An aspartate on a loop marks one edge of the binding site on this target, a death domain-containing protein from the sponge Amphimedon queenslandica. Beside it lies a helical surface bearing methionines, a serine and glutamates. The binder is a nanobody, numbered sequentially along its chain. All structures and binding changes here are computational predictions, not laboratory observations.

Target: MESHLDSRPSLAELMREVCLTAEWHHIGVMLDLDPDKLNAIHHSTTSVSDKTSDMYKLWLDSKPQATRRQLVEVLESMDLNRKALDYKKYLKGKITSFA

Starting nanobody: DVQLVESGGGLVQPGGSLRLSCAASESTFHRHNMAWYRQGPGEQRELVAVISLGGNALYADSVKGRFTISRDNAKNMVYLLMSNLRPEDTAVYYCNRISGGPWGQGTQVTVSS

The predicted pose of the binder on its target:
């Protein structure tokens, strides 16, 4: 469990397992992403799904040390505890199914 | 593990101010979101404020505009500047990393006329 949390997620995993709606922008802020680039994402697309994908891409591209733990902590910091719990359950299930 | 030492609490009049400090002694402070929590008499511990590694903060609605969280990553310190204190802010205040493990002893804040 802990080693999976300290590993880098893929974009596909994030879009499948951590689906965002109105929260994407503030999550980007709490991941310490560049505010100007977040604003550009806000204005450059029309769907929340596209904006979420662009924010995750920005995170993964600009933060070489990005980890699943960082996202879990941001979710918990924003009182999005159900999403954090569901993501942690998904990661635990990966370990269990590996056996 | 994180060793956490809270300080700066005390007795203060309504409308007063206090600055709480939290010392953490390990590198996990530097890579985690840090938070202040509080626990009033007979209540569950509640999140008061959180600060990201890069200094972005969130606050509980009950303290917005009155409390300011900050961090000094070079010293592994987190601070809570509390202004315009009210009797309902009376609690033991704790710091920890978000989703953290063992708690420190906390620091008592008492706001009374």
């Amino acid at each position: 469990m802990e080693s999976h949390l300290d590993s880098r997620p893929s974009l596909a995993e994030l879009m499948r397992e951590v689906c965002l709606t109105a929260e994407w922008h503030h999550i980007g802020v709490m991941l310490d992403l560049d505010p100007d680039k977040l604003n550009a994402i806000h204005h450059s697309t029309t769907s929340v799904s596209d904006k979420t994908s662009d924010m995750y891409k920005l995170w993964l591209d600009s933060k070489p040390q990005a980890t699943r733990r960082q996202l879990v902590e941001v979710l918990e910091s924003m009182d999005l505890n159900r999403k954090a719990l569901d993501y942690k359950k998904y990661l635990k299930g990966k370990i269990t199914s590996f056996a | 593990d994180v060793q956490l030492v809270e300080s700066g609490g005390g007795l203060v009049q309504p409308g007063g101010s206090l600055r709480l400090s939290c010392a953490a002694s390990e590198s996990t402070f530097h890579r985690h979101n840090m938070a202040w929590y509080r626990q009033g008499p007979g209540e569950q511990r509640e999140l008061v404020a959180v600060i990201s590694l890069g200094g972005n903060a969130l606050y509980a609605d009950s303290v917005k505009g009155r409390f300011t969280i900050s961090r000094d990553n070079a010293k592994n310190m987190v601070y809570l500047l509390m202004s315009n204190l009210r009797p309902e802010d009376t609690a033991v205040y704790y710091c920890n990393r978000i989703s953290g493990g063992p708690w420190g002893q906390g620091t008592q804040v008492t706001v009374s006329s």

Initially, the binder's CDR2 loop meets the target's Val29, Met30, Asp32, Ser77 and Met78, while CDR1 and CDR3 lie along target Glu73, Glu76 and Ser77. Each round alters the running best, beginning with this sequence.

## Round 1: positions 58 and 98

Leucine 58, resting on target Met30 and Met78, becomes tyrosine. Isoleucine 98, against target Glu73, Glu76 and Ser77, becomes proline. True or false: this variant is predicted to outperform the running best.

Result: False, it falls far behind. No reliable bound structure emerges, and the two effects cannot be separated.

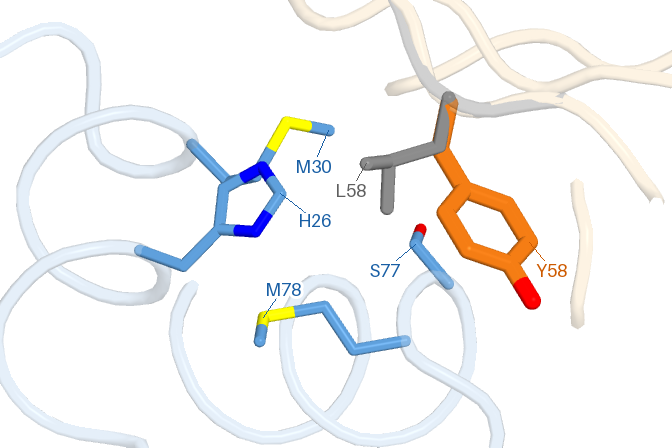
Leucine 58 to tyrosine, overlaid on the earlier pose near target Met30 and Met78, with the old side chain gray, the new orange and target residues blue. These views use one predicted model apiece and draw its polar contacts as dashes; the text follows the consensus of the predictions, so the two can differ.

## Round 2: positions 56 and 99

Asparagine 56, hydrogen-bonded to target Asp32 and the Val29 backbone, becomes leucine. Serine 99, hydrogen-bonded to target Glu76, becomes arginine. Does this reduce predicted affinity?

Result: Yes, sharply, and the binder's placement becomes uncertain. Leucine's side chain cannot form asparagine's hydrogen bonds, though arginine may also contribute.

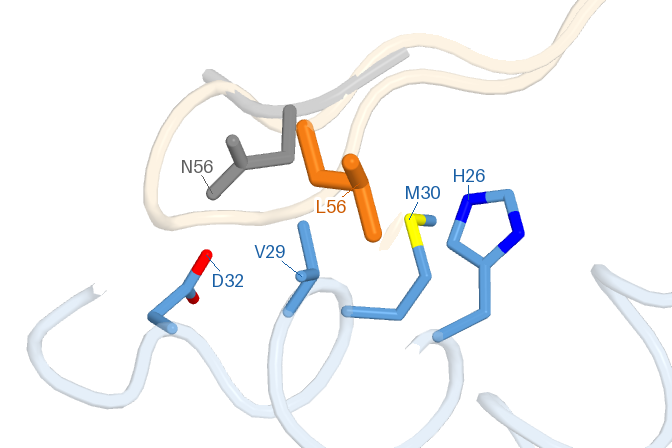
Asparagine 56 to leucine, overlaid on the earlier pose near target Val29 and Asp32.

## Round 3: positions 33 and 57

Asparagine 33, which hydrogen-bonds to target Ser77 and, through its backbone, Glu73, becomes isoleucine. Alanine 57, without a stable contact, becomes threonine. Is binding expected to be weaker or stronger?

Result: Stronger, most likely, and both substitutions carry forward. Ile33 keeps the backbone bond and presses against target Glu73 and Val74, while Thr57 grazes Met30. Nonpolar contact with valine may explain the gain, but neither substitution is tested alone.

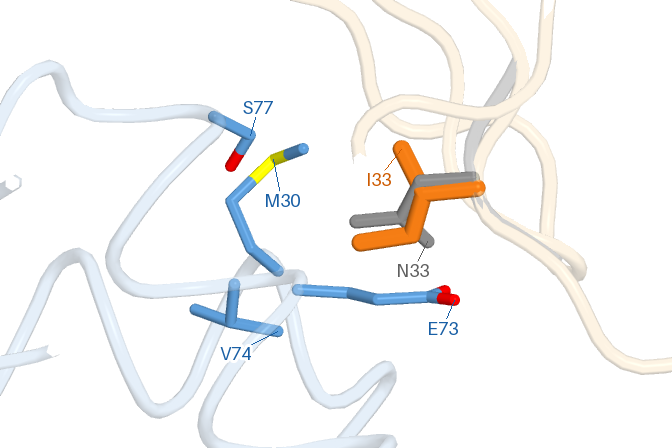
Asparagine 33 to isoleucine, with target Glu73, Val74 and Ser77.

## Round 4: position 54

Glycine 54, whose backbone hydrogen-bonds to target Asp32, becomes tyrosine. What does this do to predicted affinity?

Result: It lowers it. Tyr54 keeps the bond and adds contact with Asp32, so the contacts do not explain the loss. Perhaps this turn prefers glycine's flexible backbone.

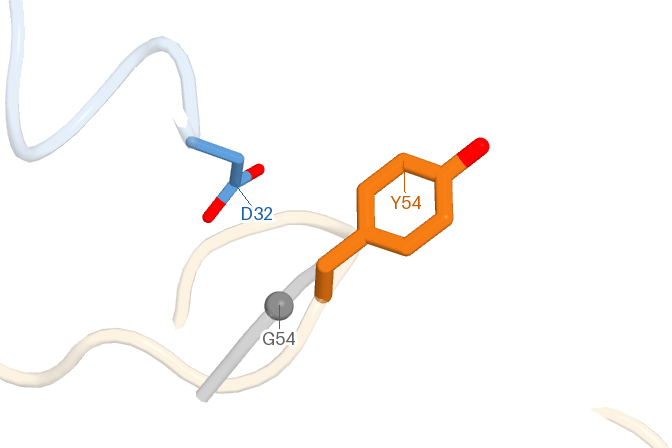
Glycine 54 to tyrosine, with target Asp32.

## Round 5: positions 50 and 58

Valine 50, now only brushing target Met30 and Ser77, becomes isoleucine. Leucine 58, against target His26, Met30 and Met78, becomes phenylalanine. What happens to the modelled strength of the complex?

Result: It weakens. Ile50 leans on Ser77, but Phe58 makes no lasting contact. Losing the hydrophobic contact with the methionines is a plausible cause.

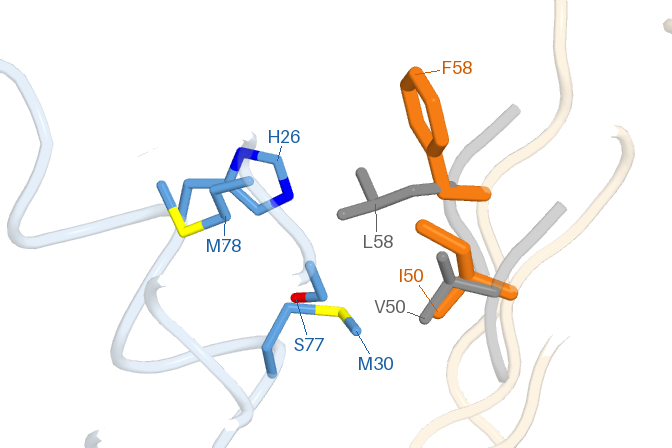
Valine 50 to isoleucine and leucine 58 to phenylalanine, with target Met30, Ser77 and Met78.

## Round 6: positions 57 and 99

Threonine 57, grazing target Met30, becomes serine. Serine 99, hydrogen-bonded to target Glu76, becomes arginine. If built, would this variant be expected to beat the running best?

Result: Probably not; it falls far short. Ser57 loses its light contact, while Arg99 forms a salt bridge with Glu76. Both arginine variants fare badly, suggesting that opposite charge is not enough here, though each carries another change.

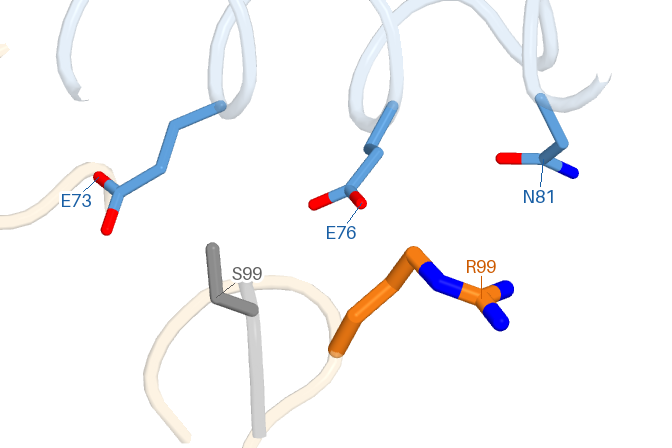
Serine 99 to arginine, with target Glu73 and Glu76.

## Round 7: positions 58 and 99

Leucine 58, against target His26, Met30 and Met78, becomes glutamine. Serine 99, bonded to target Glu76, becomes threonine. True or false: this variant is predicted to bind better than the running best.

Result: False, it underperforms. Gln58 hydrogen-bonds to His26 and still touches Met30, but leaves Met78. Thr99 trades the Glu76 bond for contact with Glu73. Either loss could matter.

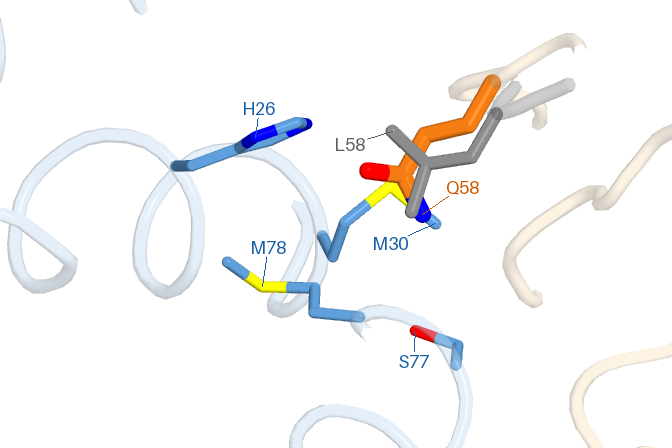
Leucine 58 to glutamine, with target His26, Met30 and Met78.

## Round 8: positions 53 and 58

Leucine 53, skimming target Asp32, becomes tyrosine. Leucine 58, on target His26 and both methionines, becomes phenylalanine. Does computed affinity drop?

Result: Yes, it seems to. Tyr53 stays at the margin, and Phe58 retains only His26. As in round 5, lost methionine contact is the likelier cause.

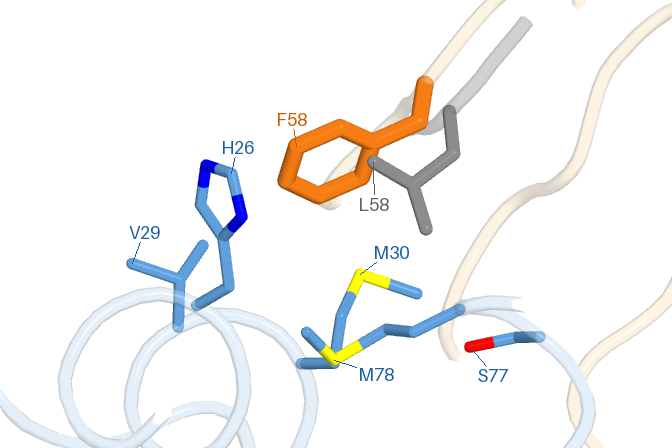
Leucine 58 to phenylalanine, with target His26, Met30 and Met78.

## Round 9: positions 52 and 55

Serine 52, which touches target Met30 and hydrogen-bonds to Asp32, becomes glycine. Glycine 55, just within reach of that aspartate, becomes glutamate. Is predicted binding weaker or stronger?

Result: Much weaker, with no dependable pose. The pair removes a hydroxyl that serves Asp32 and puts a negative charge nearby; either could disrupt the loop's hold.

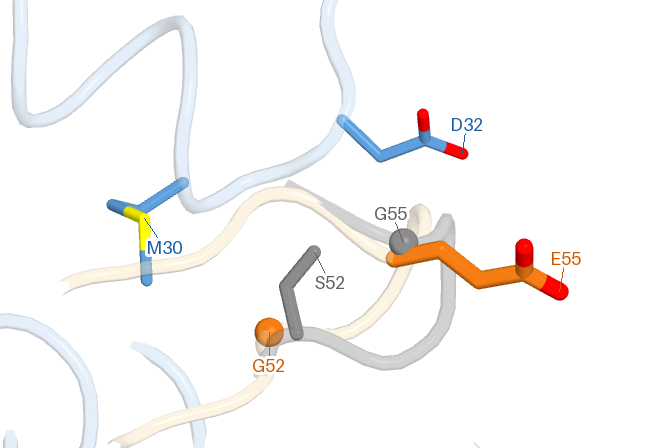
Serine 52 to glycine and glycine 55 to glutamate, with target Met30 and Asp32.

## Round 10: positions 98 and 99

Isoleucine 98, against target Glu73, Glu76 and Ser77, becomes glutamate. Serine 99, bonded to target Glu76, becomes histidine. What does this do to modelled affinity?

Result: It lowers it greatly, and the complex cannot be modelled reliably. The target's glutamates probably repel Glu98, although histidine's bulk may also interfere.

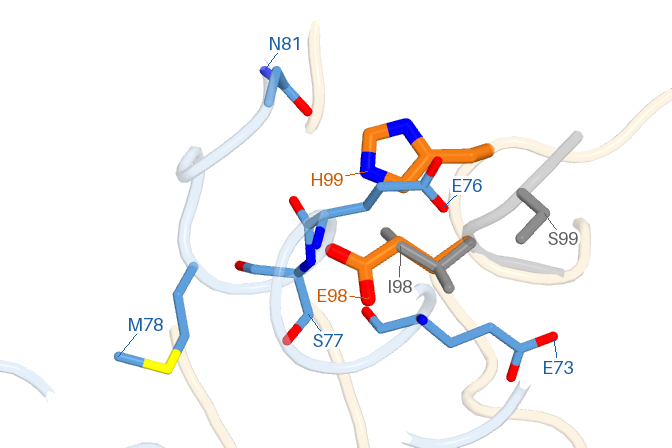
Isoleucine 98 to glutamate and serine 99 to histidine, overlaid on the earlier pose near target Glu73 and Glu76.

## Round 11: positions 33 and 53

Isoleucine 33, against target Val74 and backbone-bonded to Glu73, becomes tyrosine. Leucine 53, skimming target Asp32, becomes histidine. What happens to the predicted strength of the complex?

Result: It weakens severely. His53 remains peripheral. Tyr33 touches target Met30, Gln70, Glu73 and Val74 and hydrogen-bonds to the Met30 backbone, but binder Ile98 loses Glu76. The large ring may shift the binder despite its wider reach.

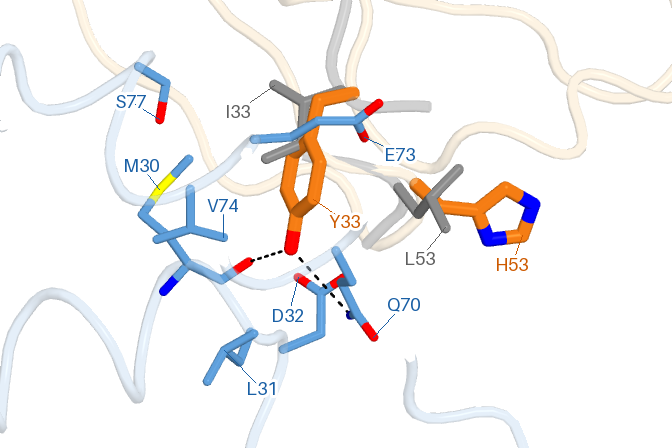
Isoleucine 33 to tyrosine and leucine 53 to histidine, with target Met30, Asp32, Glu73 and Val74.

## Round 12: positions 54 and 58

Glycine 54, backbone-bonded to target Asp32, becomes serine. Leucine 58, on target His26, Met30 and Met78, becomes proline. Would this variant be predicted to beat the running best?

Result: No, it trails badly and finds no convincing pose. Both changes restrict the backbone and could distort CDR2.

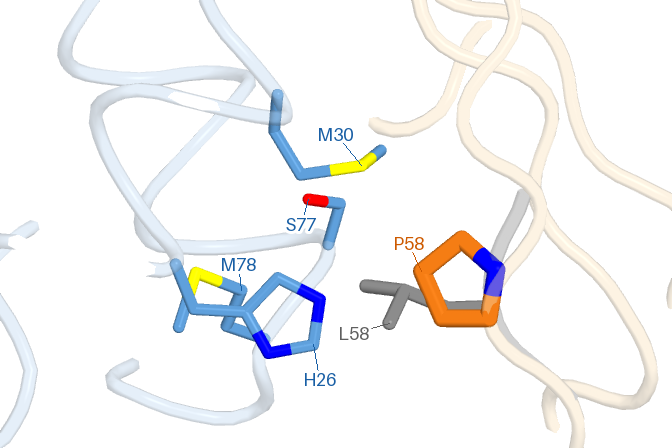
Leucine 58 to proline, overlaid on the earlier pose near target Met30 and Met78.

## Round 13: position 99

Serine 99, hydrogen-bonded to target Glu76, becomes asparagine. True or false: this variant is predicted to outperform the running best.

Result: True, and it becomes the running best. Asn99 keeps the hydrogen bond and also lies against Glu76. A neutral amide may offer suitable reach without the bulk of arginine or histidine, or the branching of threonine.

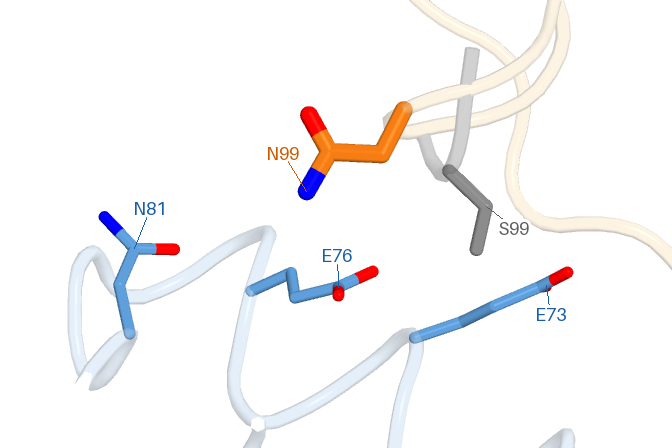
Serine 99 to asparagine, with target Glu73 and Glu76.

## Round 14: position 58

Leucine 58, against target His26, Met30 and Met78, becomes tyrosine. Does this reduce predicted affinity?

Result: Yes, steeply, leaving no trustworthy pose. This substitution alone is responsible, perhaps because the ring does not fit among its current neighbours.

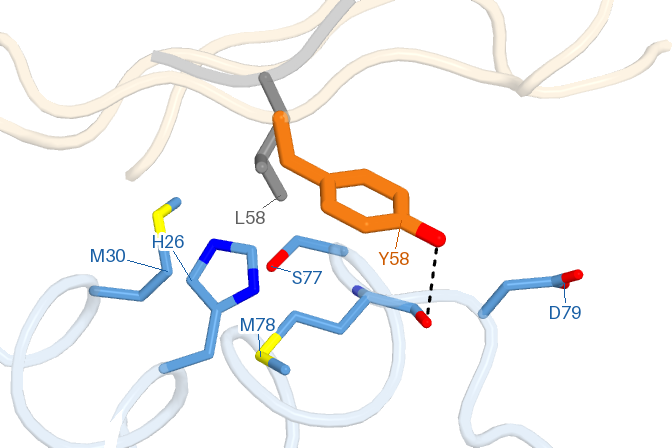
Leucine 58 to tyrosine, with target His26, Met30 and Met78.

## Round 15: positions 31 and 98

Arginine 31, hydrogen-bonded to target Gln65, becomes lysine. Isoleucine 98, against target Glu73, Glu76 and Ser77, becomes proline. Is modelled binding weaker or stronger?

Result: Weaker, most likely. Lys31 only brushes Gln65 and Glu73, and Pro98 keeps just Glu73. Binder Ile33 also loses target Ser77, and binder Leu58 loses Met78. The interface seems to loosen, through either substitution or both.

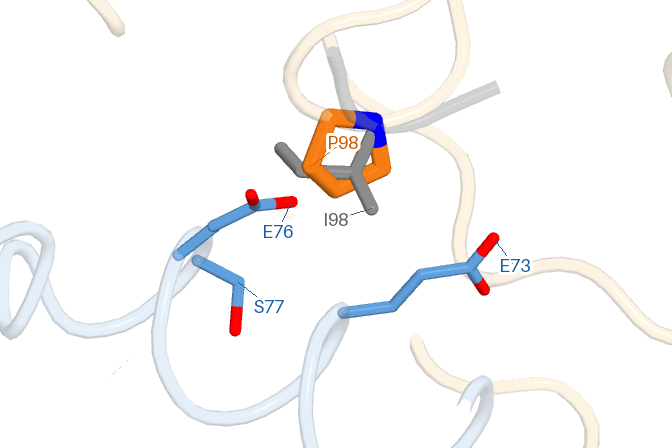
Isoleucine 98 to proline, with target Glu73, Glu76 and Ser77.

## Round 16: positions 50 and 58

Valine 50, resting on target Ser77, becomes threonine. Leucine 58, against target His26, Met30 and Met78, becomes tyrosine. What does this do to predicted affinity?

Result: It raises it, and both substitutions carry forward. Thr50 hydrogen-bonds to the Ser77 backbone. Tyr58 covers both methionines and hydrogen-bonds to the Met78 backbone. Binder Leu47 gains target Asp79 and the binder's Thr57 backbone bonds to His26, while binder His32 and Ile33 lose their bonds to Glu73.

Only Thr50 separates this variant from round 14. Its hydroxyl may settle the binder in a position that accommodates tyrosine, though threonine's value alone is untested.

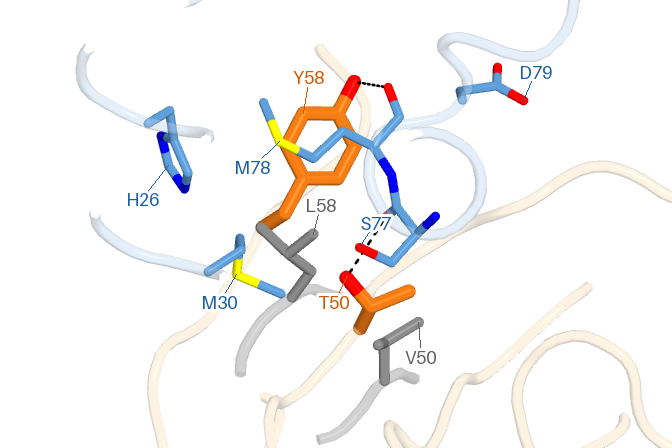
Valine 50 to threonine and leucine 58 to tyrosine, with target Met30, Ser77, Met78 and Asp79.

## Round 17: positions 30 and 98

The binder's histidine 30, without a stable contact, becomes phenylalanine. Isoleucine 98, against target Glu73, Glu76 and Ser77, becomes proline. What happens to the computed strength of the complex?

Result: Nothing notable, so the running best stays. Phe30 makes no lasting contact, and Pro98 keeps Glu76 and Ser77. Binder Ile33 gains contact with Glu73, and Asn99 with Glu76, perhaps compensating. Tolerance of proline seems to depend on its surroundings.

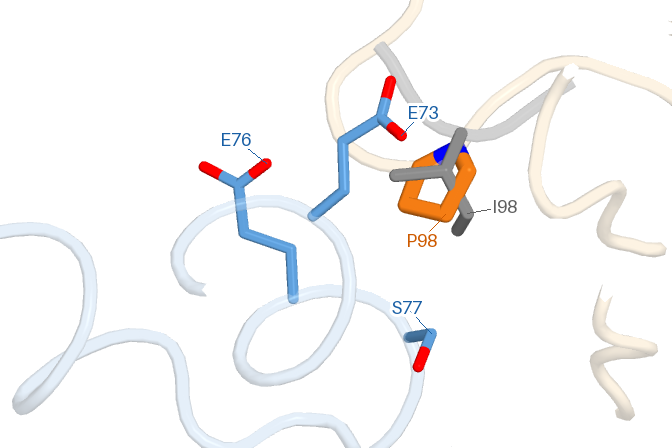
Isoleucine 98 to proline, with target Glu73, Glu76 and Ser77.

## Round 18: position 53

Leucine 53, skimming target Asp32, becomes phenylalanine. If built, would this variant be expected to beat the running best?

Result: Probably not; they are about even, and leucine stays. Phe53 also just grazes Asp32, while binder Ile33 gains contact with Glu73. Position 53 appears too peripheral to contribute much.

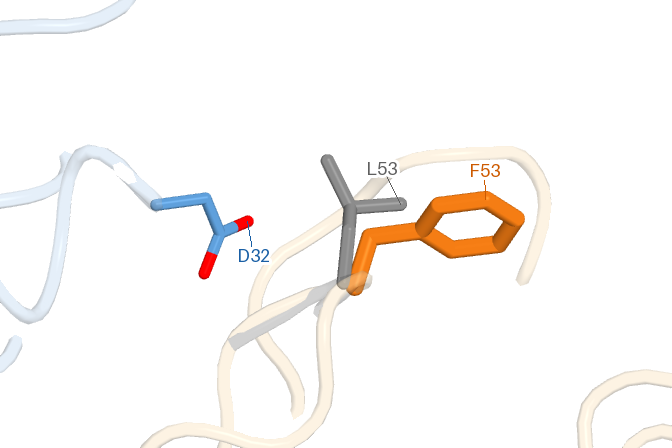
Leucine 53 to phenylalanine, with target Asp32.

## What this target wants

The overall best comes from round 16 and carries Ile33, Thr50, Thr57, Tyr58 and Asn99. Its interface is modelled with confidence, and its predicted binding is far better than at the start.

Final nanobody: DVQLVESGGGLVQPGGSLRLSCAASESTFHRHIMAWYRQGPGEQRELVATISLGGNTYYADSVKGRFTISRDNAKNMVYLLMSNLRPEDTAVYYCNRINGGPWGQGTQVTVSS

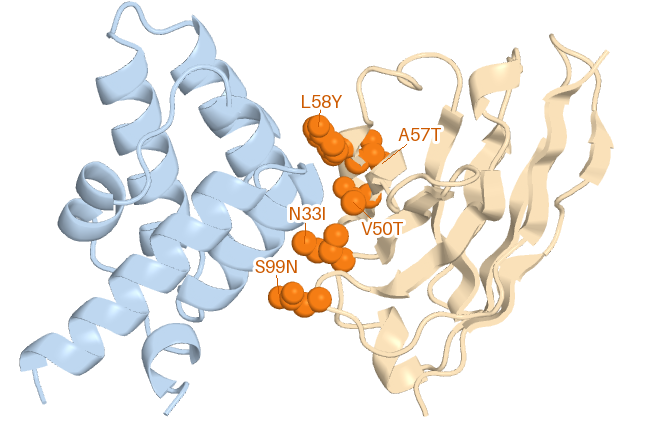
The final complex, with the target pale blue, the binder pale orange and the changed side chains as orange spheres.

Around target Asp32, the predictions favor keeping the hydrogen bonds from binder Ser52, Asn56 and the Gly54 backbone. Over target Met30 and Met78, they favor a side chain at binder position 58 that reaches both: leucine, or better, tyrosine paired with Thr50, whose hydroxyls bond to the target backbone. Along the helix from target Glu73 to Ser77, they favor medium-sized hydrophobic side chains at binder positions 33 and 98, and a compact, neutral hydrogen-bond donor, preferably asparagine, at 99.

The predictions argue against tyrosine at 54, or at 58 while Val50 remains. With less certainty, since these changes come in pairs, they also discourage acidic residues facing the target's carboxylates, bulk at 33 or 99, and phenylalanine, glutamine or proline at 58.